# A minibinder for a Pedobacter response regulatory domain

The target is a response regulatory domain-containing protein from Pedobacter.

Target sequence: MKRVLVVDDDPDILEVFQLALEAENYTVFPLLSPRYIFKTIREFNPDLIILDIMLNGMDGRAVFKQLRSNPETEQIPVIMASARYDENYIISQKYHPDDYLEKPFNMSVMLQKVNRLTEN

Starting binder sequence: HPPYPKKYGTYSNKKGSATYYRFDGEYRAALFDKNGIFLKKKKLDVDIDDDDPDDVKRKKLRKKAKEKLKKYFAEQ

Predicted structure:
């Protein structure tokens, strides 16, 4: 059973991610803040991270760069979620997320991206 | 360990859909538009015993979720 960490500061969005993914037999950890993301990764051992760019005054792109810079986490697939996907989703030329999810998003599109990135 | 939602079903019409479920001891509906975009979460006030069969729960939840979805779009 594949394990998905979802980081978003909106608790209703996290609940809906959990509802949709768990109906498709994923195990989900909802995280409201990136503050403890590395501890959560160590304890939950996710196969995929969905990371919102807008995190309560924090920039999820900076969190993504931290994930790619750490040998313990650099190989974990990441989907970046953004309200302004085509204007601001480019994070760096050195580090690229595995996919992007433009907000507002279709739940079926989200599930397709998750399924593709959790296949062995 | 976070609570797990239990999905009971989805009601759909031309304007959107409502997925009804139990989460954290509460019955709820998640409302979506016709493109599958999340709109709002609503509490469902239903007379359901936890021991009721799932088909009884689904019928009562669907009726309330349908009402919430129709009301949501009527107020837009």
């Amino acid at each position: 059973m594949k394990r998905v960490l979802v980081v978003d500061d909106d608790p209703d969005i996290l609940e809906v991610f959990q509802l949709a993914l768990e109906a498709e037999n994923y195990t989900v950890f909802p995280l409201l803040s990136p503050r403890y993301i590395f501890k959560t990764i160590r304890e939950f051992n996710p196969d995929l991270i969905i990371l919102d760019i807008m995190l309560n005054g924090m920039d999820g792109r900076a969190v993504f760069k931290q994930l790619r810079s750490n040998p313990e986490t650099e190989q974990i697939p990441v989907i970046m979620a953004s309200a302004r996907y085509d204007e601001n989703y480019i994070i760096s030329q050195k580090y690229h997320p595995d996919d992007y999810l433009e907000k507002p998003f279709n739940m079926s599109v989200m599930l397709q991206k998750v399924n593709r990135l959790t296949e062995n | 360990h976070p609570p797990y939602p239990k999905k009971y079903g989805t009601y759909s019409n031309k304007k959107g859909s409502a997925t009804y479920y139990r989460f954290d001891g509460e019955y709820r509906a998640a409302l979506f538009d016709k493109n599958g975009i999340f709109l709002k979460k609503k509490k469902l006030d239903v007379d359901i015993d936890d021991d009721d069969p799932d088909d009884v729960k689904r019928k009562k939840l669907r009726k309330k979720a349908k009402e919430k979805l129709k009301k949501y779009f009527a107020e837009q």

All structures and outcomes described here are computed predictions, untested by experiment.

## The binder's strands and the target helix around Glu15

The first design introduces Phe32Tyr/Lys41Arg into the starting binder, its parent. Phe32 rests against target Val16 and Met107, while Lys41 forms salt bridges with target Asp12 and Glu15. When binding is modelled for this variant, the result is a large loss relative to the parent. No reliable bound arrangement emerges. A hydroxyl may be unwelcome among nonpolar side chains, or arginine may fit the acidic pair poorly, but the two effects cannot be separated.

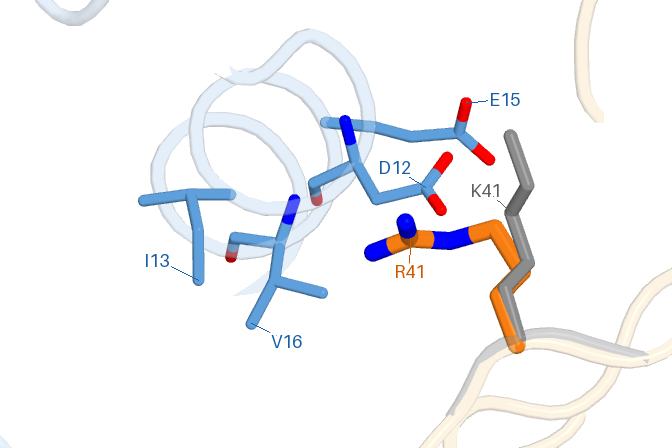
Lys41Arg laid onto the parent's pose, with the old side chain gray, the new one orange, and target Asp12, Ile13, Glu15 and Val16 blue. Dashes in these pictures mark polar contacts in a single prediction; the text goes by what most predictions agree on, which may be fewer bonds.

Tyr21Val, in the binder's second strand, replaces a residue that hydrogen-bonds to target Glu15 and lies against both Glu15 and Leu19. According to the model, the mutation likely diminishes binding greatly. The binder can no longer be placed with confidence, plausibly because valine has neither the reach of the ring nor its hydroxyl.

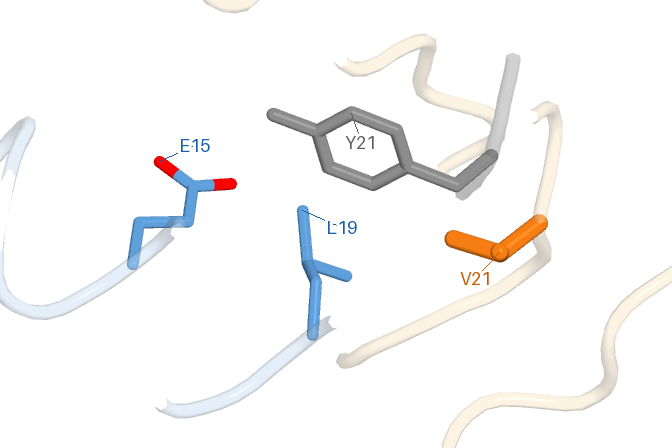
Tyr21Val beside target Glu15 and Leu19.

Tyr21His puts a different ring at the same contact with target Glu15 and Leu19. The predicted verdict on binding is much worse. Histidine keeps the hydrogen bond and the Leu19 contact, but neither it nor binder Lys41 now packs against Glu15. A hydrogen bond alone thus seems insufficient without the coverage of tyrosine's larger ring.

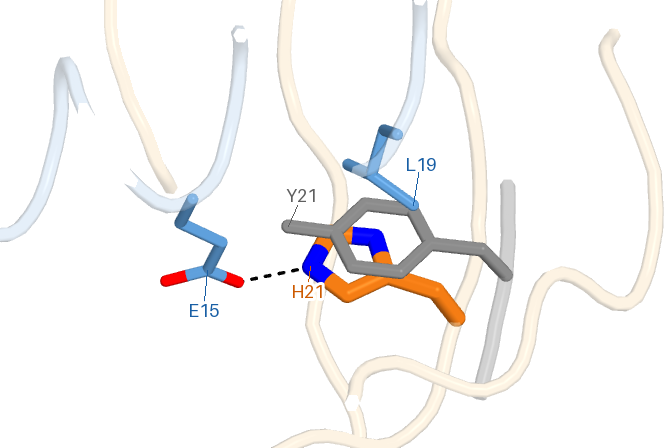
Tyr21His beside target Glu15 and Leu19.

Phe23Asn/Phe38Leu replaces a strand residue lying on target Glu15 and a loop residue covering target Asp12, Ile13 and Val16. Modelled binding deteriorates sharply, and no dependable pose is found. Loss of aromatic surface is a reasonable explanation, although neither mutation can be blamed individually.

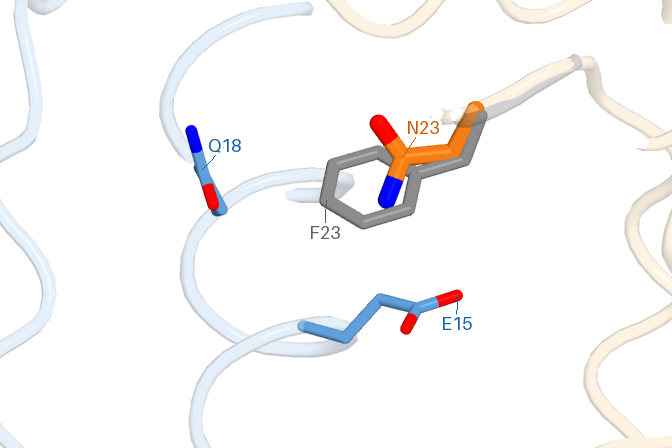
Phe23Asn laid onto the parent's pose, near target Glu15 and Gln18.

## The N-terminal loop and the surface around target Gln18

Pro5Lys changes a binder loop residue that sits against target Gln18 and Leu19. Predicted affinity stands far below that of the parent, which is still the starting binder. The variant has no well-defined position on the target. A long, flexible, charged side chain may be a poor substitute for a compact one beside Leu19.

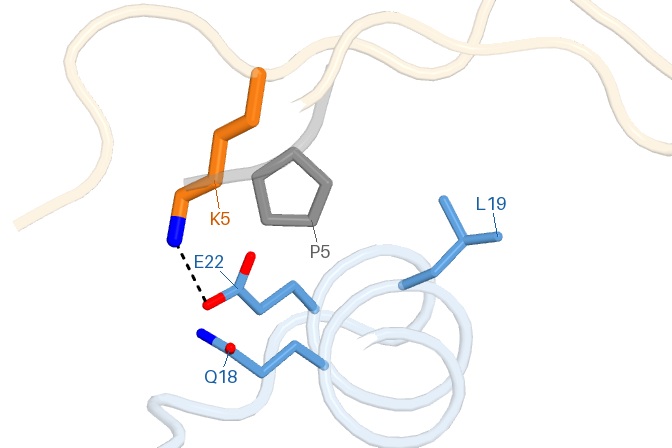
Pro5Lys with target Gln18, Leu19 and Glu22.

In Tyr4Leu/Phe23Tyr, the outgoing tyrosine touches target Glu22 and the outgoing phenylalanine touches target Glu15. Computed binding for this design shows a gain, and it becomes the parent. Leu4 only grazes target Gln18 and Glu22, whereas Tyr23 stays on Glu15 and adds a hydrogen bond to Gln18. That bond could contribute, but the gain belongs to the pair of mutations.

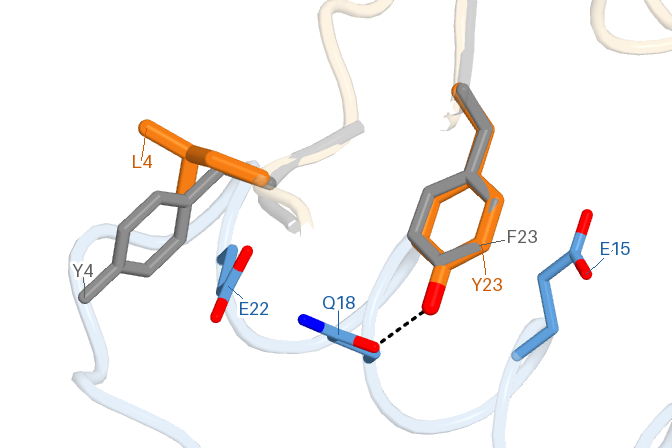
Tyr4Leu/Phe23Tyr with target Glu15, Gln18 and Glu22.

His1Met alters the binder's first residue, which has no persistent contact with the target. The model indicates that it likely enhances binding, and it is carried forward. Methionine makes no steady contact in this comparison either, so the contacts leave the gain unexplained.

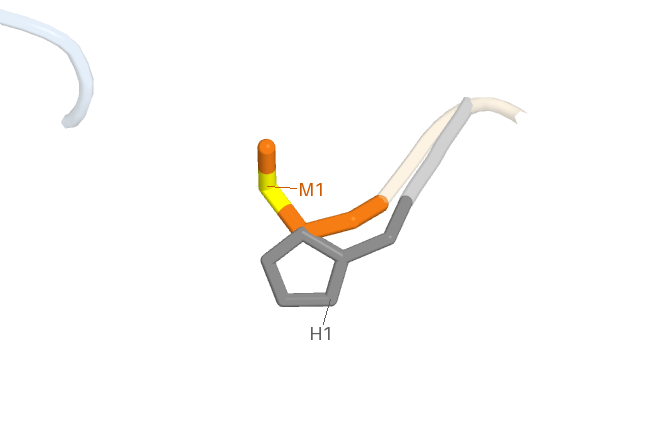
His1Met, with no target residue close enough to be drawn.

Pro5Tyr replaces a proline that, in the current parent, touches target Gln18, Leu19 and Glu22. Binding is predicted to be much worse, and no convincing complex results. As with lysine, the side chain may be too large for a place where the loop runs close to the target helix.

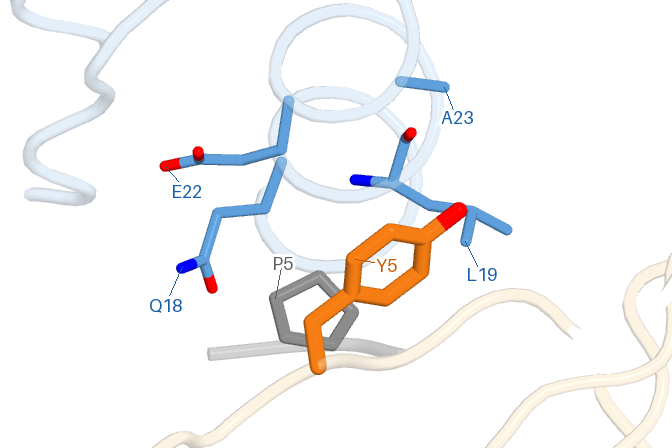
Pro5Tyr laid onto the parent's pose, near target Gln18, Leu19, Glu22 and Ala23.

Pro5Thr places threonine against the same three target residues. Predicted binding improves, and this design becomes the parent. Thr5 keeps the packing against Gln18 and Leu19 and hydrogen-bonds to Glu22 through both backbone and side chain, although binder Tyr23 loses its bond to Gln18. Threonine probably suits the site because it remains compact while supplying a backbone NH and a hydroxyl, donors that proline cannot offer a carboxylate.

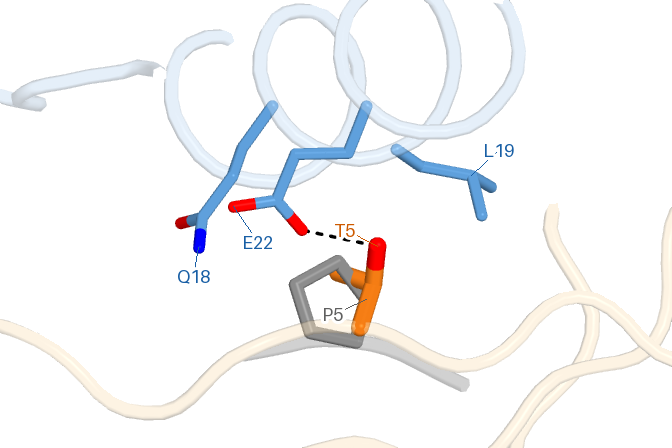
Pro5Thr with target Gln18, Leu19 and Glu22.

Pro2Asn changes the binder residue lying against Phe29 and Pro30 on a target strand. Expected affinity stands about level with that of the parent, which keeps its proline. Asn2 touches only Pro30, suggesting that contact with Phe29 from this position is dispensable.

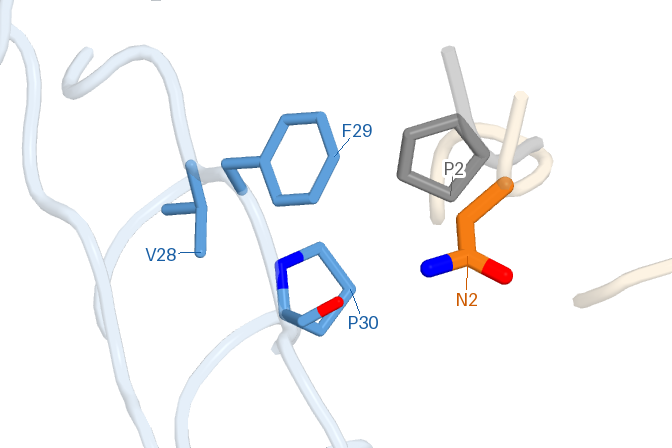
Pro2Asn beside target Val28, Phe29 and Pro30.

Thr5Asn/Lys68Leu exchanges the threonine that engages target Gln18, Leu19 and Glu22, along with a lysine in the binder's helix that has no regular target contact. The computed result is a large loss of binding relative to the parent. Asn5 merely brushes Gln18 and Glu22, and Leu68 stays off the target. Binder Tyr23 regains its bond to Gln18, but Pro3 loses its backbone bond to that residue and Pro2 leaves target Phe29 and Pro30. This loosening of the loop points to position 5, although an effect of Leu68 cannot be excluded.

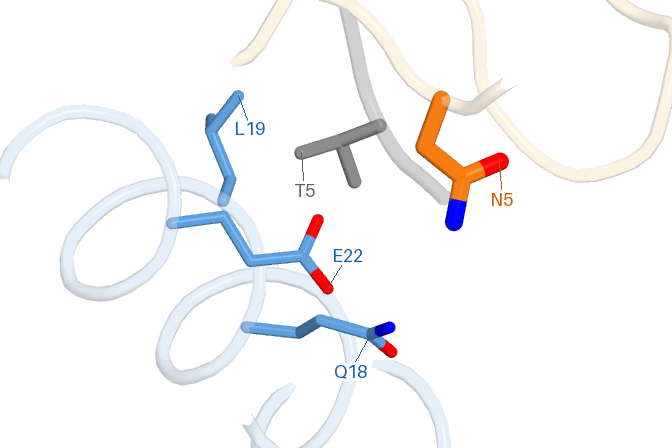
Thr5Asn with target Gln18, Leu19 and Glu22.

Leu4Val shortens a binder side chain that only skims target Gln18 and Glu22. From what the model says, it likely has little effect on binding, and Leu4 is retained. Val4 settles against Glu22, while binder Tyr23 both touches and hydrogen-bonds to Gln18. Added contacts at this edge apparently need not translate into an advantage.

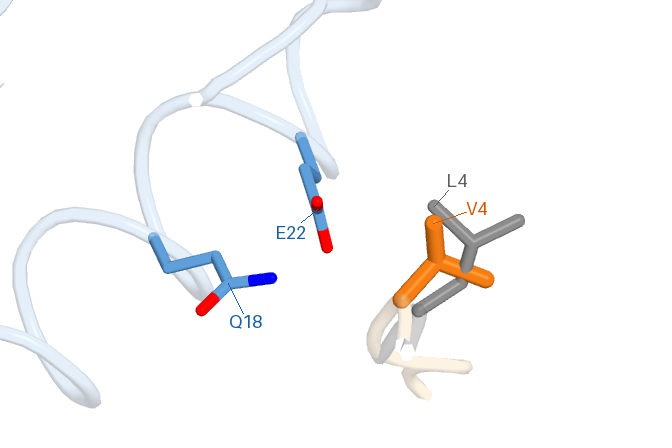
Leu4Val beside target Gln18 and Glu22.

## The surface around target Val16 and its acidic neighbours

Ala30Gly removes a methyl group in the binder's third strand that lightly touches target Val16 and Leu19. The computed verdict is that binding worsens. Glycine has no lasting contact with the target. The methyl may fill a small nonpolar gap, or glycine's flexibility may destabilize the strand.

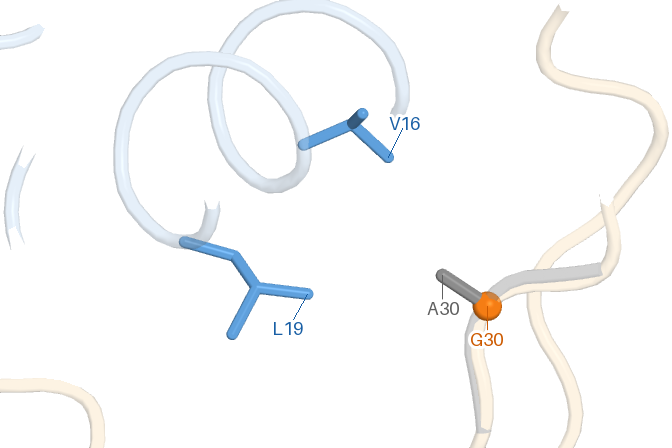
Ala30Gly with target Val16 and Leu19.

Phe38Asp changes the binder ring that covers target Asp12, Ile13 and Val16. Binding deteriorates severely in the model, which finds no trustworthy pose. The likely cause is that the mutation uncovers nonpolar side chains while bringing a negative charge close to Asp12.

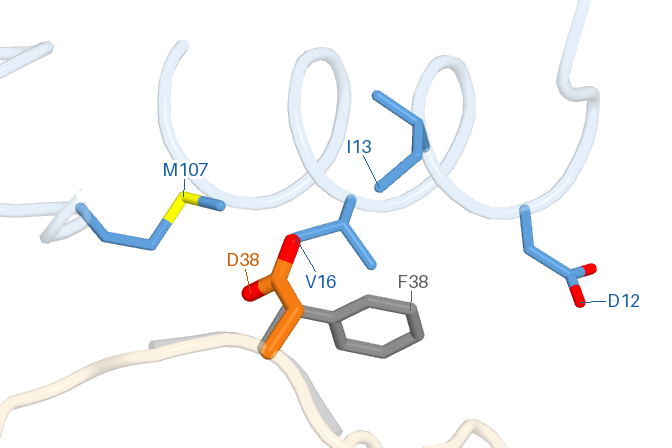
Phe38Asp laid onto the parent's pose, near target Asp12, Ile13, Val16 and Met107.

Tyr23Ile substitutes a branched aliphatic side chain for the ring resting on target Glu15. Predicted affinity is roughly level with that of the parent, so Tyr23 stays. Isoleucine makes the same contact, which suggests that this position needs some nonpolar bulk but, in this parent, neither a ring nor a hydroxyl.

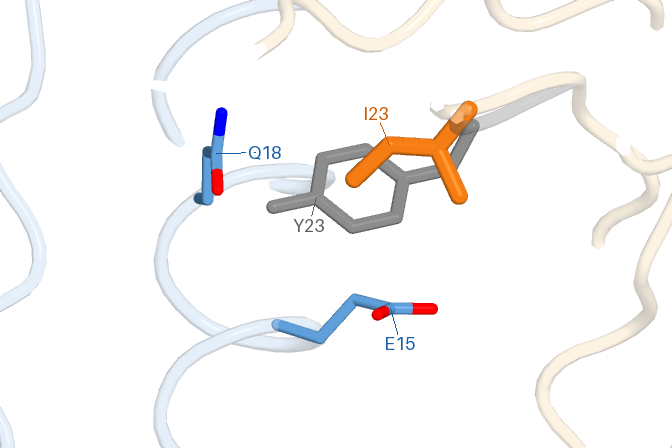
Tyr23Ile beside target Glu15 and Gln18.

Ile37Phe/Phe38Tyr alters adjacent binder loop residues, the first touching target Pro104 and the second target Asp12, Ile13 and Val16. When binding is computed, the result is a loss relative to the parent. Phe37 spreads across target Pro104, Phe105 and Asn106, but Tyr38 retains only Val16. Wider contact with the target loop seems not to repay what is lost on the helix, though either mutation could cause that trade.

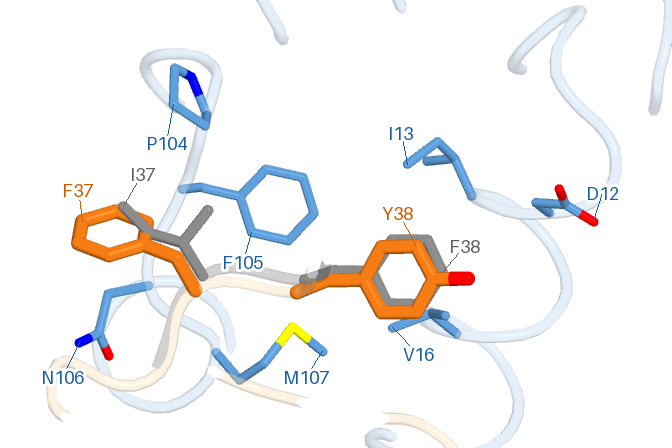
Ile37Phe/Phe38Tyr with target Asp12, Ile13, Val16 and Pro104 through Met107.

Lys41Tyr, in the binder's fourth strand, replaces the salt-bridge partner of target Asp12 and Glu15. The model suggests that it greatly diminishes binding. Tyr41 touches Asp12, Glu15 and Val16 and hydrogen-bonds to the backbone of Asp12 and Val16, but the binder shifts. Its Tyr21 and Arg28 no longer pack against Glu15, and its Pro2 leaves target Phe29. The new contacts probably cannot make up for the missing charge and the disturbed fit.

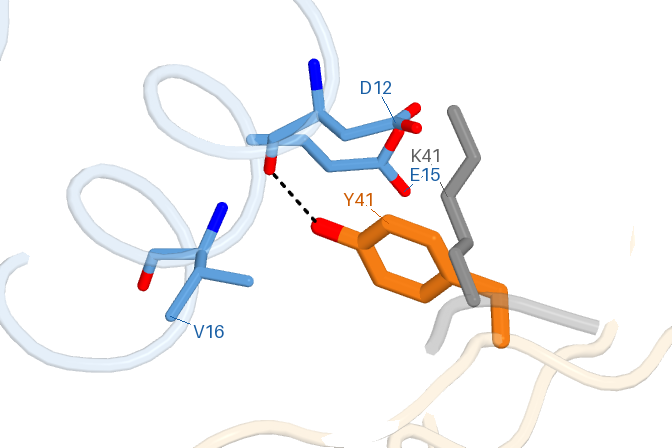
Lys41Tyr with target Asp12, Glu15 and Val16.

## The rim beside target Gln18 and Glu22

Leu4Phe brings an aromatic ring to a binder position in glancing contact with target Gln18 and Glu22. The predicted verdict is that binding holds steady, and the parent is kept. Phenylalanine touches those residues just as faintly, so its extra surface appears to go unused.

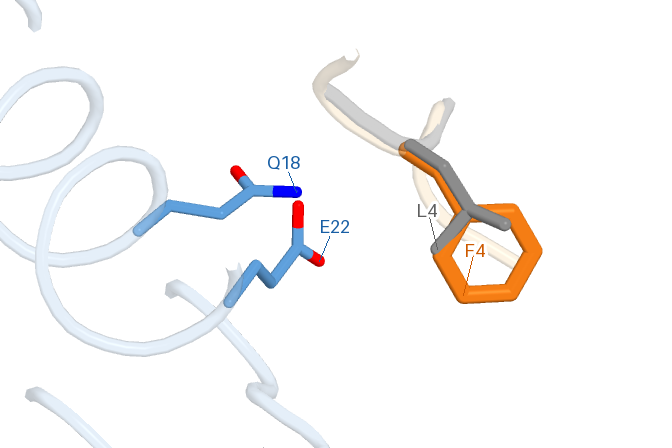
Leu4Phe beside target Gln18 and Glu22.

Leu4Lys puts a positive charge in place of the same lightly engaged leucine. Modelled binding remains comparable, and leucine again stays. Lys4 scarcely meets target Gln18 and Glu22 and forms no salt bridge, perhaps because a flexible side chain at the rim is as readily satisfied by water.

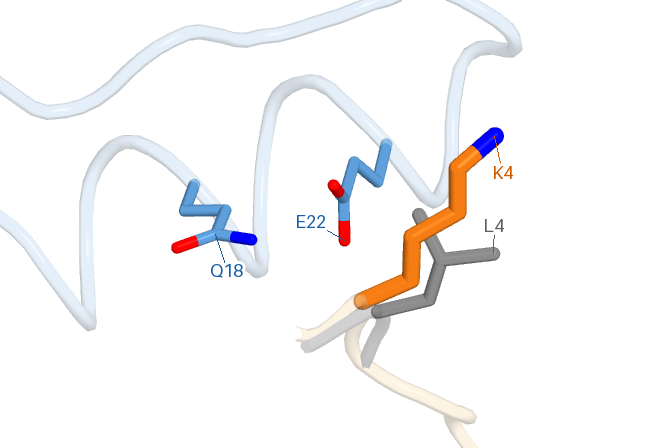
Leu4Lys beside target Gln18 and Glu22.

## The interface as a whole

The best design carries His1Met/Tyr4Leu/Pro5Thr/Phe23Tyr and is predicted to bind far better than the starting binder, with a confidently modelled interface.

Final binder sequence: MPPLTKKYGTYSNKKGSATYYRYDGEYRAALFDKNGIFLKKKKLDVDIDDDDPDDVKRKKLRKKAKEKLKKYFAEQ

In the model of this complex, binder Met1 lies against target Phe29 and Phe44. These contacts are not steady when the mutation is first introduced, so they offer only a tentative explanation for its benefit.

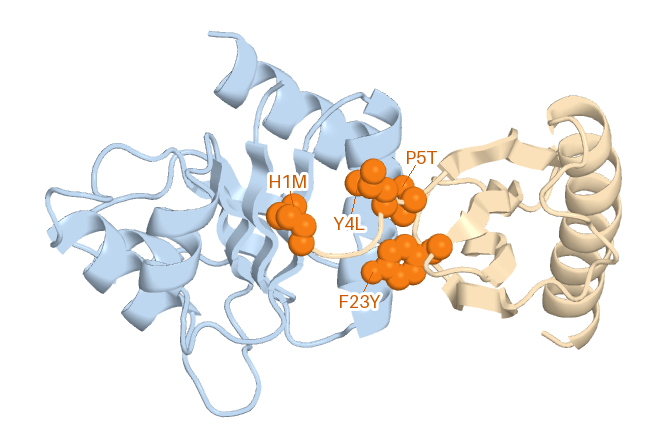
The final complex, with the target pale blue, the binder pale orange, and side chains that differ from the start as orange spheres.

The predictions favor a binder that meets the target helix from Asp12 to Glu22 with both complementary charge and close packing. Target Glu15 is the hub, receiving a hydrogen bond from binder Tyr21 and salt bridges from Arg28 and Lys41, with the lysine also reaching Asp12. Position 21 does best with tyrosine's full ring, while position 23 accepts tyrosine or isoleucine. The target's nonpolar Ile13, Val16, Leu19 and Met107 call for hydrophobic cover, to which binder Phe38, Phe32 and the small Ala30 contribute. Backbone hydrogen bonds from binder Pro3, Asn35 and Gly36 to target Gln18, Asn106 and Met107, respectively, complete the interface, although those binder positions are never varied.

At binder position 5, the preference is for threonine, compact enough to sit against target Leu19 and able to donate hydrogen bonds to Glu22. Methionine is favored over histidine at position 1, position 2 tolerates asparagine, and position 4 accepts aliphatic, aromatic or basic side chains. The predictions argue against long or bulky residues at 5, smaller ones at 21, glycine at 30, an acid at 38, and an aromatic ring in place of the charge at 41. They also discourage gaining new contacts at the cost of the existing fit around target Asp12, Ile13 and Glu15.